Tuning a nanobody against acylphosphatase

The surface this nanobody covered on acylphosphatase from Roseibacillus was mostly a stretch of beta strands, with a loop alongside. It offered a mixture of hydrophobic side chains, charged and polar groups, and backbone available for hydrogen bonding.

The target sequence was: MIARQTIFEGRVQGVGFRYSCKELAKGYDLTGSVENLPDGTVRLILQGEAHEIDEYLQDLSEESALAHHIKGSLTTPVEVDENRIGFLILK

The starting nanobody, a VHH of 120 residues, was: EVQLVESGGGLVQAGGSLRLSCAASGFSISNSFAYWYRQAPGKEREWVAAIFLSGSTTYADSVKGRFTISRDNSKNTVYLQMNSLKPEDTAVYYCNVIVKIARFLSEDYWGQGTQVTVSS

Predicted structure:
Amino acid sequence: MIARQTIFEGRVQGVGFRYSCKELAKGYDLTGSVENLPDGTVRLILQGEAHEIDEYLQDLSEESALAHHIKGSLTTPVEVDENRIGFLILK
Amino acid sequence: EVQLVESGGGLVQAGGSLRLSCAASGFSISNSFAYWYRQAPGKEREWVAAIFLSGSTTYADSVKGRFTISRDNSKNTVYLQMNSLKPEDTAVYYCNVIVKIARFLSEDYWGQGTQVTVSS
């Protein structure tokens, strides 16, 4: 069980990106959240097994309908939140 | 061995300009998101500007048109050019760099800050 934050830059706000992240999460055993940041990026938190997180990120970046909106991303480790349930769209 | 060091702060009159530098050592800034934040006394740290992996830049509304963030990969340095400075720009300015070190791994670094004081 680990948690990672990914920050996406590109045409990622106002295009249904957060909704697509939530829909994709239904196919994985992951919890997390997604939100728009003031700098124009999207912050994605994924929590679960490392291979599930890696497969999710690969699918989002390469196979999803929104892959071409992503110009770049950075992933960093974050603390596991043991109280996290589901996958939430934050503001 | 890994460091971010801000410099270029100081005292300036309103309407003046300063250029802040954030020099990195021990890693390359070419694969990074770089940010400037500022914190005035008694206030929370606020985001000012960002430059991303793609080279795209974004700015807080309060500084748009006056501040420019840039990255010089050959000097391994991030800059903040601040023009038309106002007393409300007075703050400690912090450089933050998140560098990709592997496909799904990045490191987050912060400088110690540099003081900018704008007199009316």

Every structure and binding outcome here was predicted by computer rather than measured. Residues are numbered sequentially along each chain, without an antibody numbering scheme.

In the starting model, the binder's CDR1 loop lay on the strands, CDR2 reached target Glu9 and Asp39, and CDR3 ran past target Leu74 and Thr75. The binder's framework residue Trp47 rested against target Pro38 and Asp39. A script made each variant from the current lead, beginning with this design.

The binder bearing L105S and S106N was predicted to underperform the current lead by a wide margin. In CDR3, Ser106 had hydrogen bonded to the backbone of target Thr75, which binder Leu105 only grazed. The variant could not be placed reliably on the target, so it had no new contacts to inspect. The substitutions may have disturbed the backbone pairing.

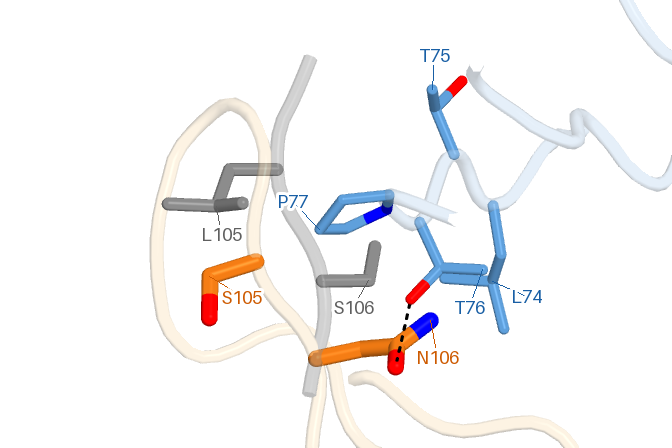
L105S and S106N beside target Leu74 through Pro77, with old side chains in gray, new ones in orange and target residues in blue. Throughout, dashed lines are the polar contacts of just the one model drawn; the text goes by what most predictions agree on, which may be fewer bonds.

Carrying S30R and T58S, the binder improved on the current lead in predicted binding. Position 30 in CDR1 made no lasting target contact as either serine or arginine. In CDR2, Ser58 lay against target Asp39 and hydrogen bonded to its backbone, just as threonine had with its extra methyl group. These unchanged contacts did not explain the gain. Both substitutions were carried forward.

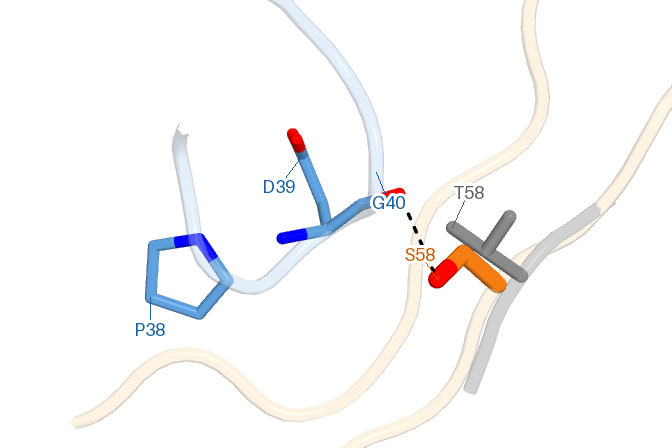
T58S beside target Pro38, Asp39 and Gly40.

I'd call F52Y with L53Y a heavy loser for predicted binding. In CDR2, Phe52 had rested on target Glu9, Asp39 and Thr41, and Leu53 on target Gly72 and Leu74. No dependable complex emerged with the tyrosines. An added hydroxyl at one position or a bulky ring at the other may have crowded the loop against the strands.

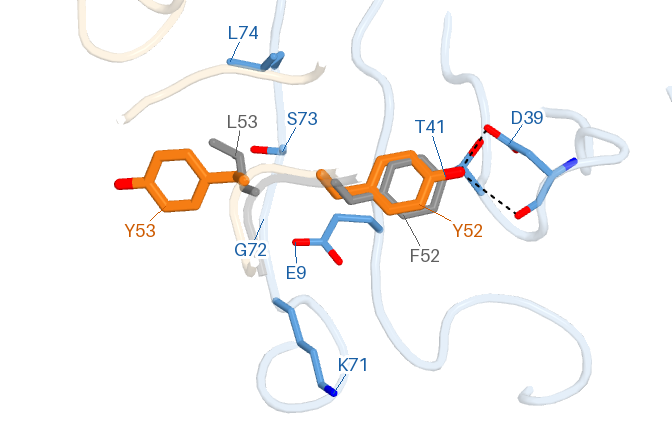
F52Y and L53Y near target Glu9, Asp39, Thr41, Gly72 and Leu74.

The binder bearing Y35Q and S54G fell far short of the current lead in modelled binding. Its Tyr35 had only brushed target Ile7 and Asp39, but its Ser54 had hydrogen bonded to target Glu9 through both backbone and side chain while leaning on target Lys71. The new binding geometry was uncertain. Glycine lacks a hydroxyl and loosens the backbone, either of which could have weakened the hold on that glutamate.

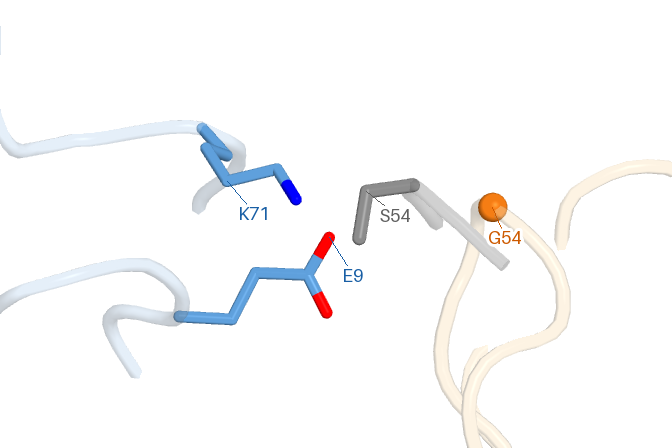
S54G beside target Glu9 and Lys71.

With I98V and K100I, predicted binding was severely impaired relative to the current lead. Both original CDR3 residues had touched target Leu74, and Lys100 had also hydrogen bonded to the backbone of target Ser73. The model found no convincing fit afterward. Valine has less reach than isoleucine, and a branched hydrocarbon cannot replace lysine's polar tip, so either substitution could have been responsible.

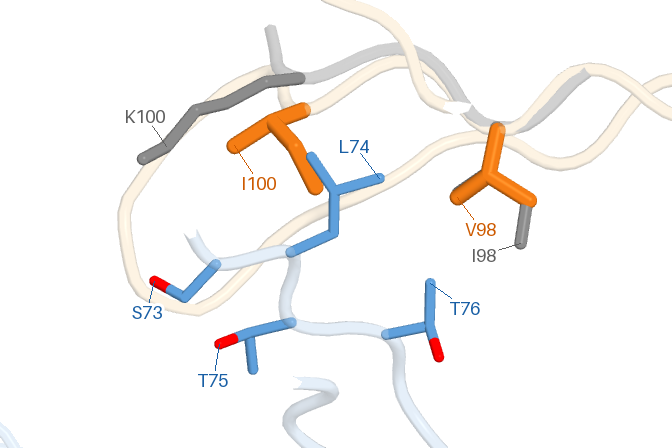
I98V and K100I laid onto the earlier design's pose, near target Ser73 through Thr76.

The pairing of F33W and F52L was a big loser for computed binding. Binder Phe33 had nestled among target Ile7, Glu9, Ser73 and Leu74, with binder Phe52 meeting the same glutamate. The variant had no trustworthy placement. Tryptophan was perhaps too large for the first site, while leucine gave up a flat aromatic face at the second.

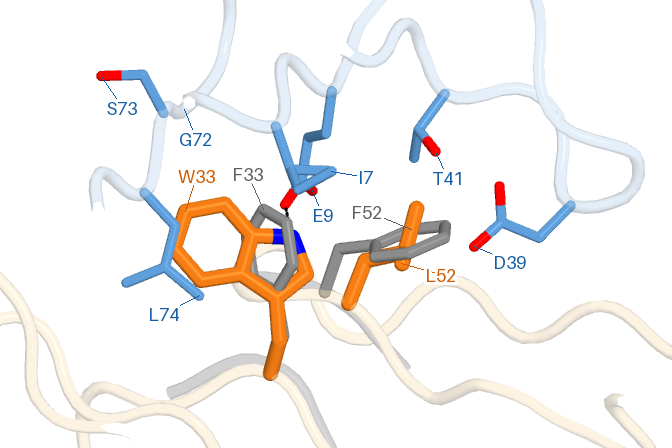
F33W and F52L near target Ile7, Glu9, Asp39, Thr41 and Leu74.

The binder bearing Y35F and S54M was expected to trail the current lead badly. The first substitution trimmed a hydroxyl from a residue at the fringe of the contact, and the second removed one that had bonded to target Glu9. With the bound arrangement unresolved, I suspected the second, since methionine's side chain cannot donate a hydrogen bond to a carboxylate.

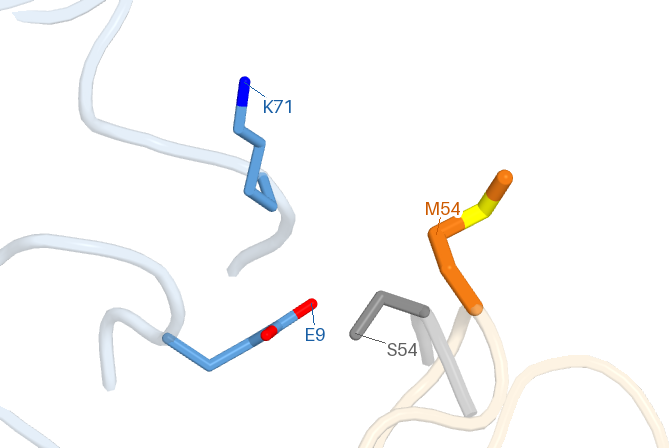
S54M beside target Glu9 and Lys71.

Carrying K100E and S106A, the binder showed better predicted binding than the current lead. Its Glu100 still touched target Leu74 but lost lysine's hydrogen bond to target Ser73. Its Ala106 gave up serine's side-chain bond to target Thr75, keeping the backbone-to-backbone bond and a contact with target Leu74. Meanwhile, binder Leu105 settled onto target Pro77. That new hydrophobic packing may have outweighed the lost hydrogen bonds, which can be worth little where water competes for them. This variant became the current lead.

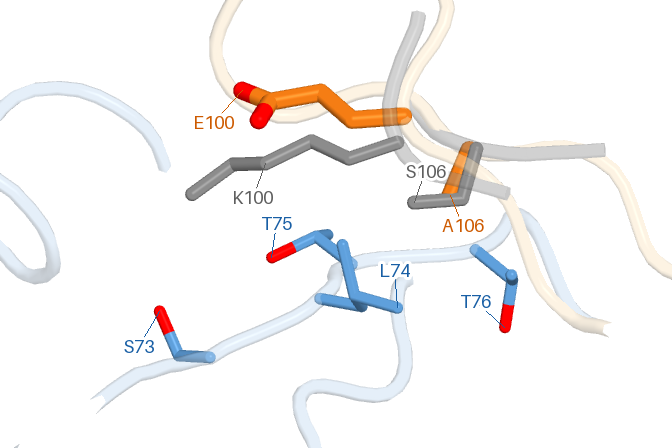
K100E and S106A alongside target Ser73 through Thr76.

I'd count S32D with S54N as a major loser for modelled binding. Binder Ser32 had skimmed target Leu74, binder Ser54 had held target Glu9, and the variant yielded no credible complex. Aspartate may have been unwelcome beside a hydrophobic leucine. Asparagine can donate hydrogen bonds, but its longer reach may not have suited the glutamate's position.

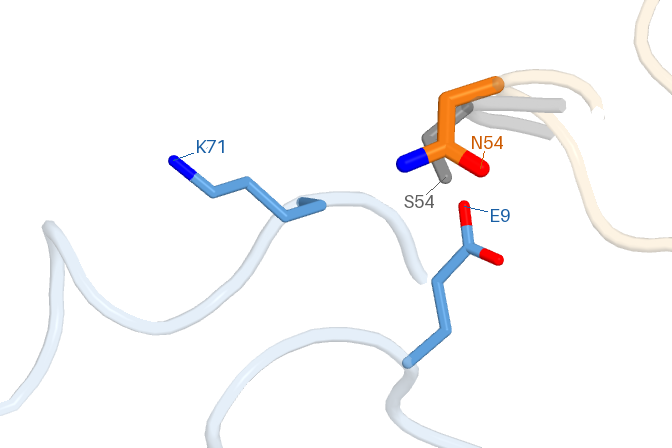
S54N beside target Glu9 and Lys71.

The binder bearing F52P and S56A greatly underperformed the current lead in the prediction. Its Ser56 had made only glancing contact with target Glu9 and Lys71, so losing the Phe52 ring seemed the likelier cause. Proline also restricts the backbone and could have reshaped CDR2, though the variant's placement was too uncertain to tell.

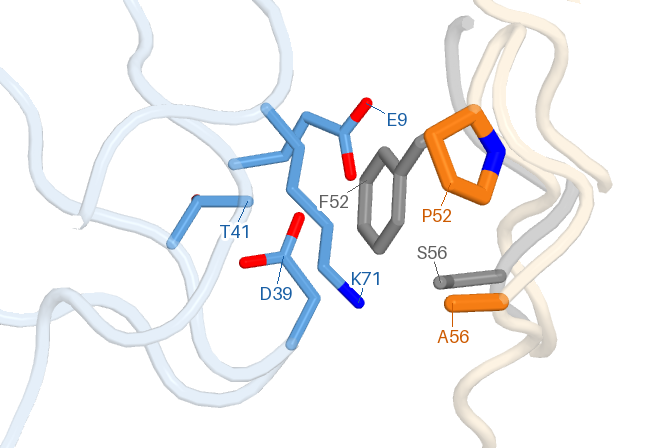
F52P and S56A laid onto the earlier design's pose, near target Glu9, Asp39, Thr41 and Lys71.

With F33G and L105Q, computed binding was sharply impaired compared with the current lead. Glycine deleted the ring that had spanned target Ile7 and Leu74, and glutamine put a polar amide where leucine had met target Pro77. No reliable fit remained, plausibly because hydrophobic packing was stripped from separate parts of the interface.

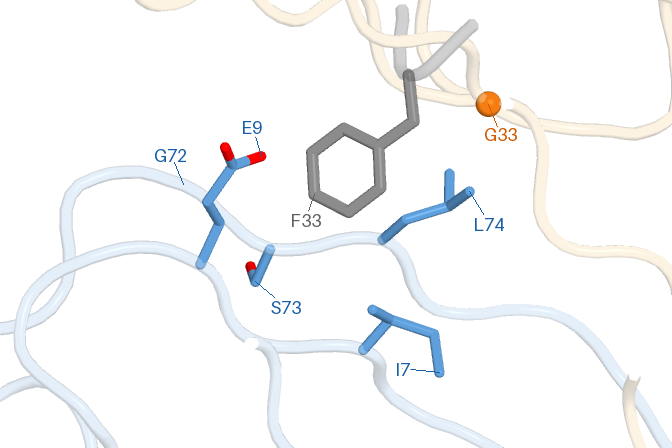
F33G near target Ile7, Glu9, Ser73 and Leu74.

Together, S54N and L105Q were a heavy loser for predicted binding. They replaced the hydroxyl bonded to target Glu9 and the leucine resting on target Pro77, and the model could not settle on a complex. Both had appeared in earlier losing variants, but never alone, so their separate costs stayed unknown.

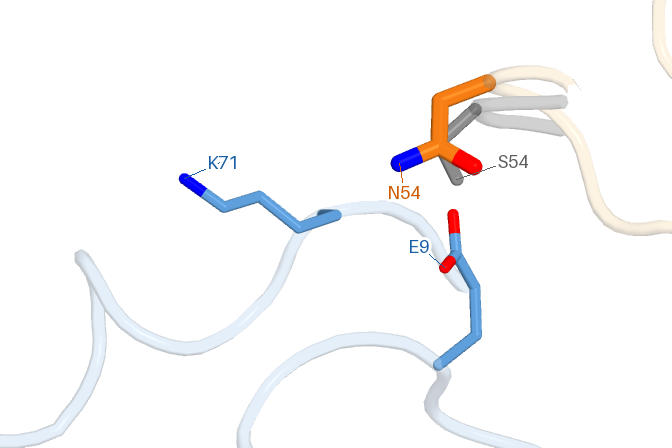
S54N with target Glu9 and Lys71.

The binder bearing F33L and S58T was predicted to do far worse than the current lead. Its position on the target was unclear. Threonine at binder position 58 had bonded to target Asp39 in the starting design, which pointed suspicion toward F33L. Leucine is hydrophobic too, but may not have covered the patch from target Ile7 to Leu74 as a flat ring did.

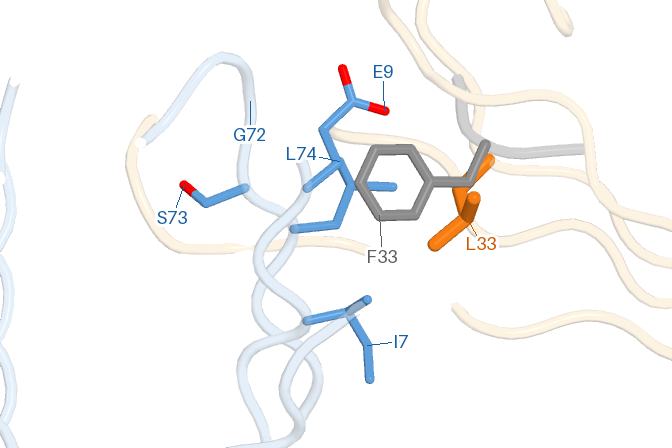
F33L near target Ile7, Glu9, Ser73 and Leu74.

Carrying Y35F and V99A, the binder gained in modelled binding over the current lead. Its Phe35 still grazed target Asp39 but no longer Ile7, and its position 99 had no persistent target contact before or after. Elsewhere, binder Ser58 stopped packing against target Asp39, binder Glu100 left target Leu74, and binder Arg103 lost its salt bridge to target Glu62. These losses offered no explanation for the improvement, although the result suggested that S54M had been the trouble in the earlier Y35F variant. Both new substitutions were kept.

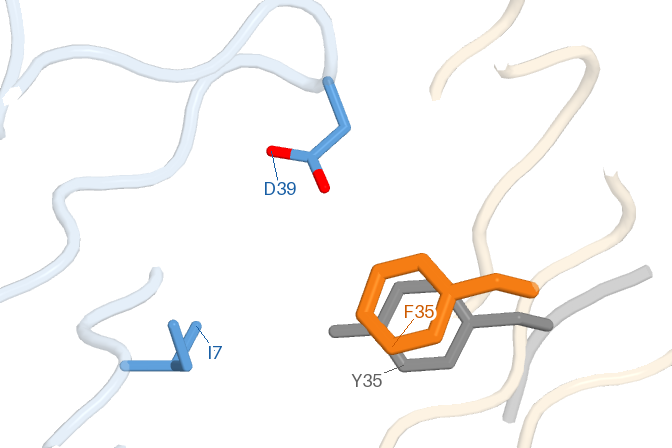
Y35F near target Ile7 and Asp39.

I'd call F33D with F35Y a severe loser for expected binding. The variant restored the binder's earlier tyrosine and swapped its Phe33 ring for a short, negatively charged side chain. No convincing complex resulted. Aspartate would probably have been repelled by target Glu9 and poorly accommodated by target Ile7 and Leu74.

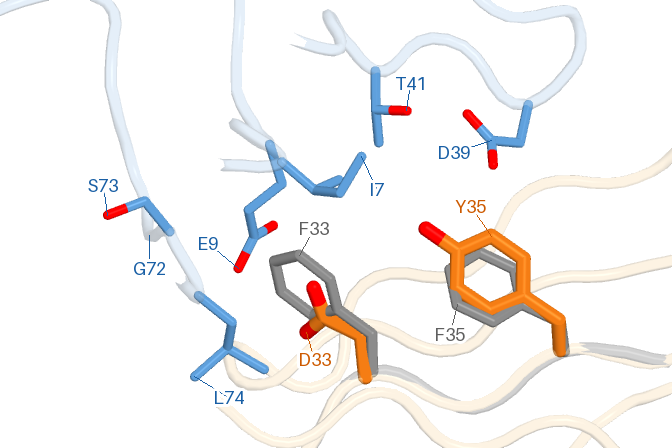
F33D and F35Y laid onto the earlier design's pose, near target Ile7, Glu9, Asp39 and Leu74.

The binder bearing L53I and S54I lagged far behind the current lead in predicted binding. Its Leu53 had lain across target Gly72, Ser73 and Leu74 and made a backbone hydrogen bond to target Glu9, whereas Ile53 kept only the Leu74 contact. Binder Ile54 lost serine's hydrogen bonds and merely brushed target Glu9 and Lys71. Isoleucine branches close to the backbone, and neighboring isoleucines may have pushed CDR2 away from the glutamate.

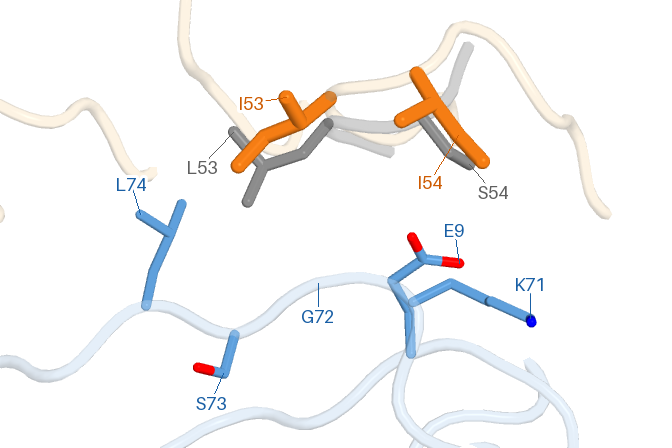
L53I and S54I near target Glu9 and Lys71 through Leu74.

With F33V and D108L, modelled binding was greatly impaired relative to the current lead. Binder Asp108 had scarcely reached target Thr76, while binder Phe33 had sat in the middle of the interface. The variant could not be positioned with confidence. Valine was probably too small to replace the ring, though the lost charge in CDR3 may also have mattered.

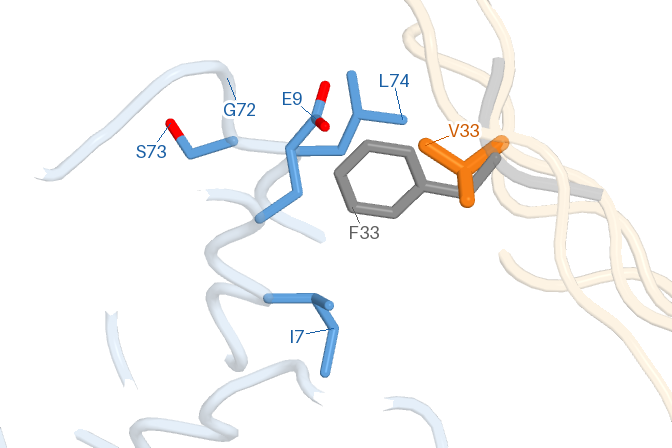
F33V laid onto the earlier design's pose, near target Ile7, Glu9, Ser73 and Leu74.

The best design overall carried S30R, Y35F, T58S, V99A, K100E and S106A. Its predicted binding was far better than that of the starting nanobody, and its interface was modelled with confidence.

Its sequence was: EVQLVESGGGLVQAGGSLRLSCAASGFSIRNSFAFWYRQAPGKEREWVAAIFLSGSTSYADSVKGRFTISRDNSKNTVYLQMNSLKPEDTAVYYCNVIAEIARFLAEDYWGQGTQVTVSS

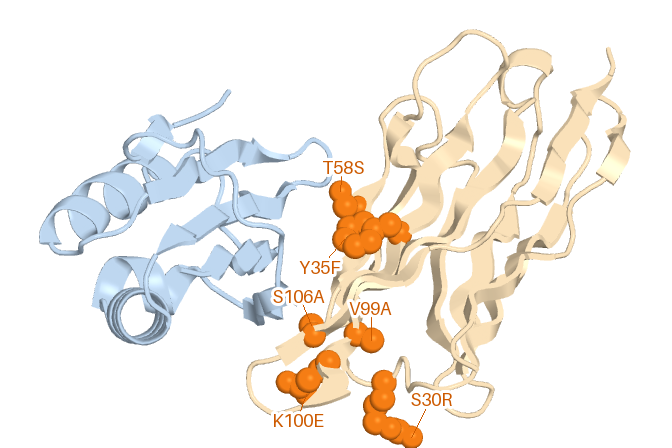
The whole final complex, with the target in pale blue, the binder in pale orange and side chains that differ from the start as orange spheres.

For this target, the predictions favored phenylalanine at binder position 33, over target Ile7, Glu9, Ser73 and Leu74, and another at 52, against target Glu9 and Thr41. Beside them, the binder's hydrophobic Leu53 covered target Gly72 through Leu74 and joined the small, polar Ser54 in hydrogen bonding to that same glutamate. Binder Trp47, never varied, rested on the target's Pro38 and Asp39 loop, where binder Ser58 added a hydrogen bond. In CDR3, the favored contacts came from nonpolar residues: Ile98 on target Leu74, Leu105 on target Pro77, and a small Ala106 paired by its backbone with target Thr75.

The predictions disfavored variants with a larger, smaller or charged residue at binder position 33, any tested replacement at 52, 53 or 54, or a polar residue at 105. Because substitutions always came in pairs, each of these preferences remained an inference. The predicted gains all came from leaving that core intact and changing the residues around it.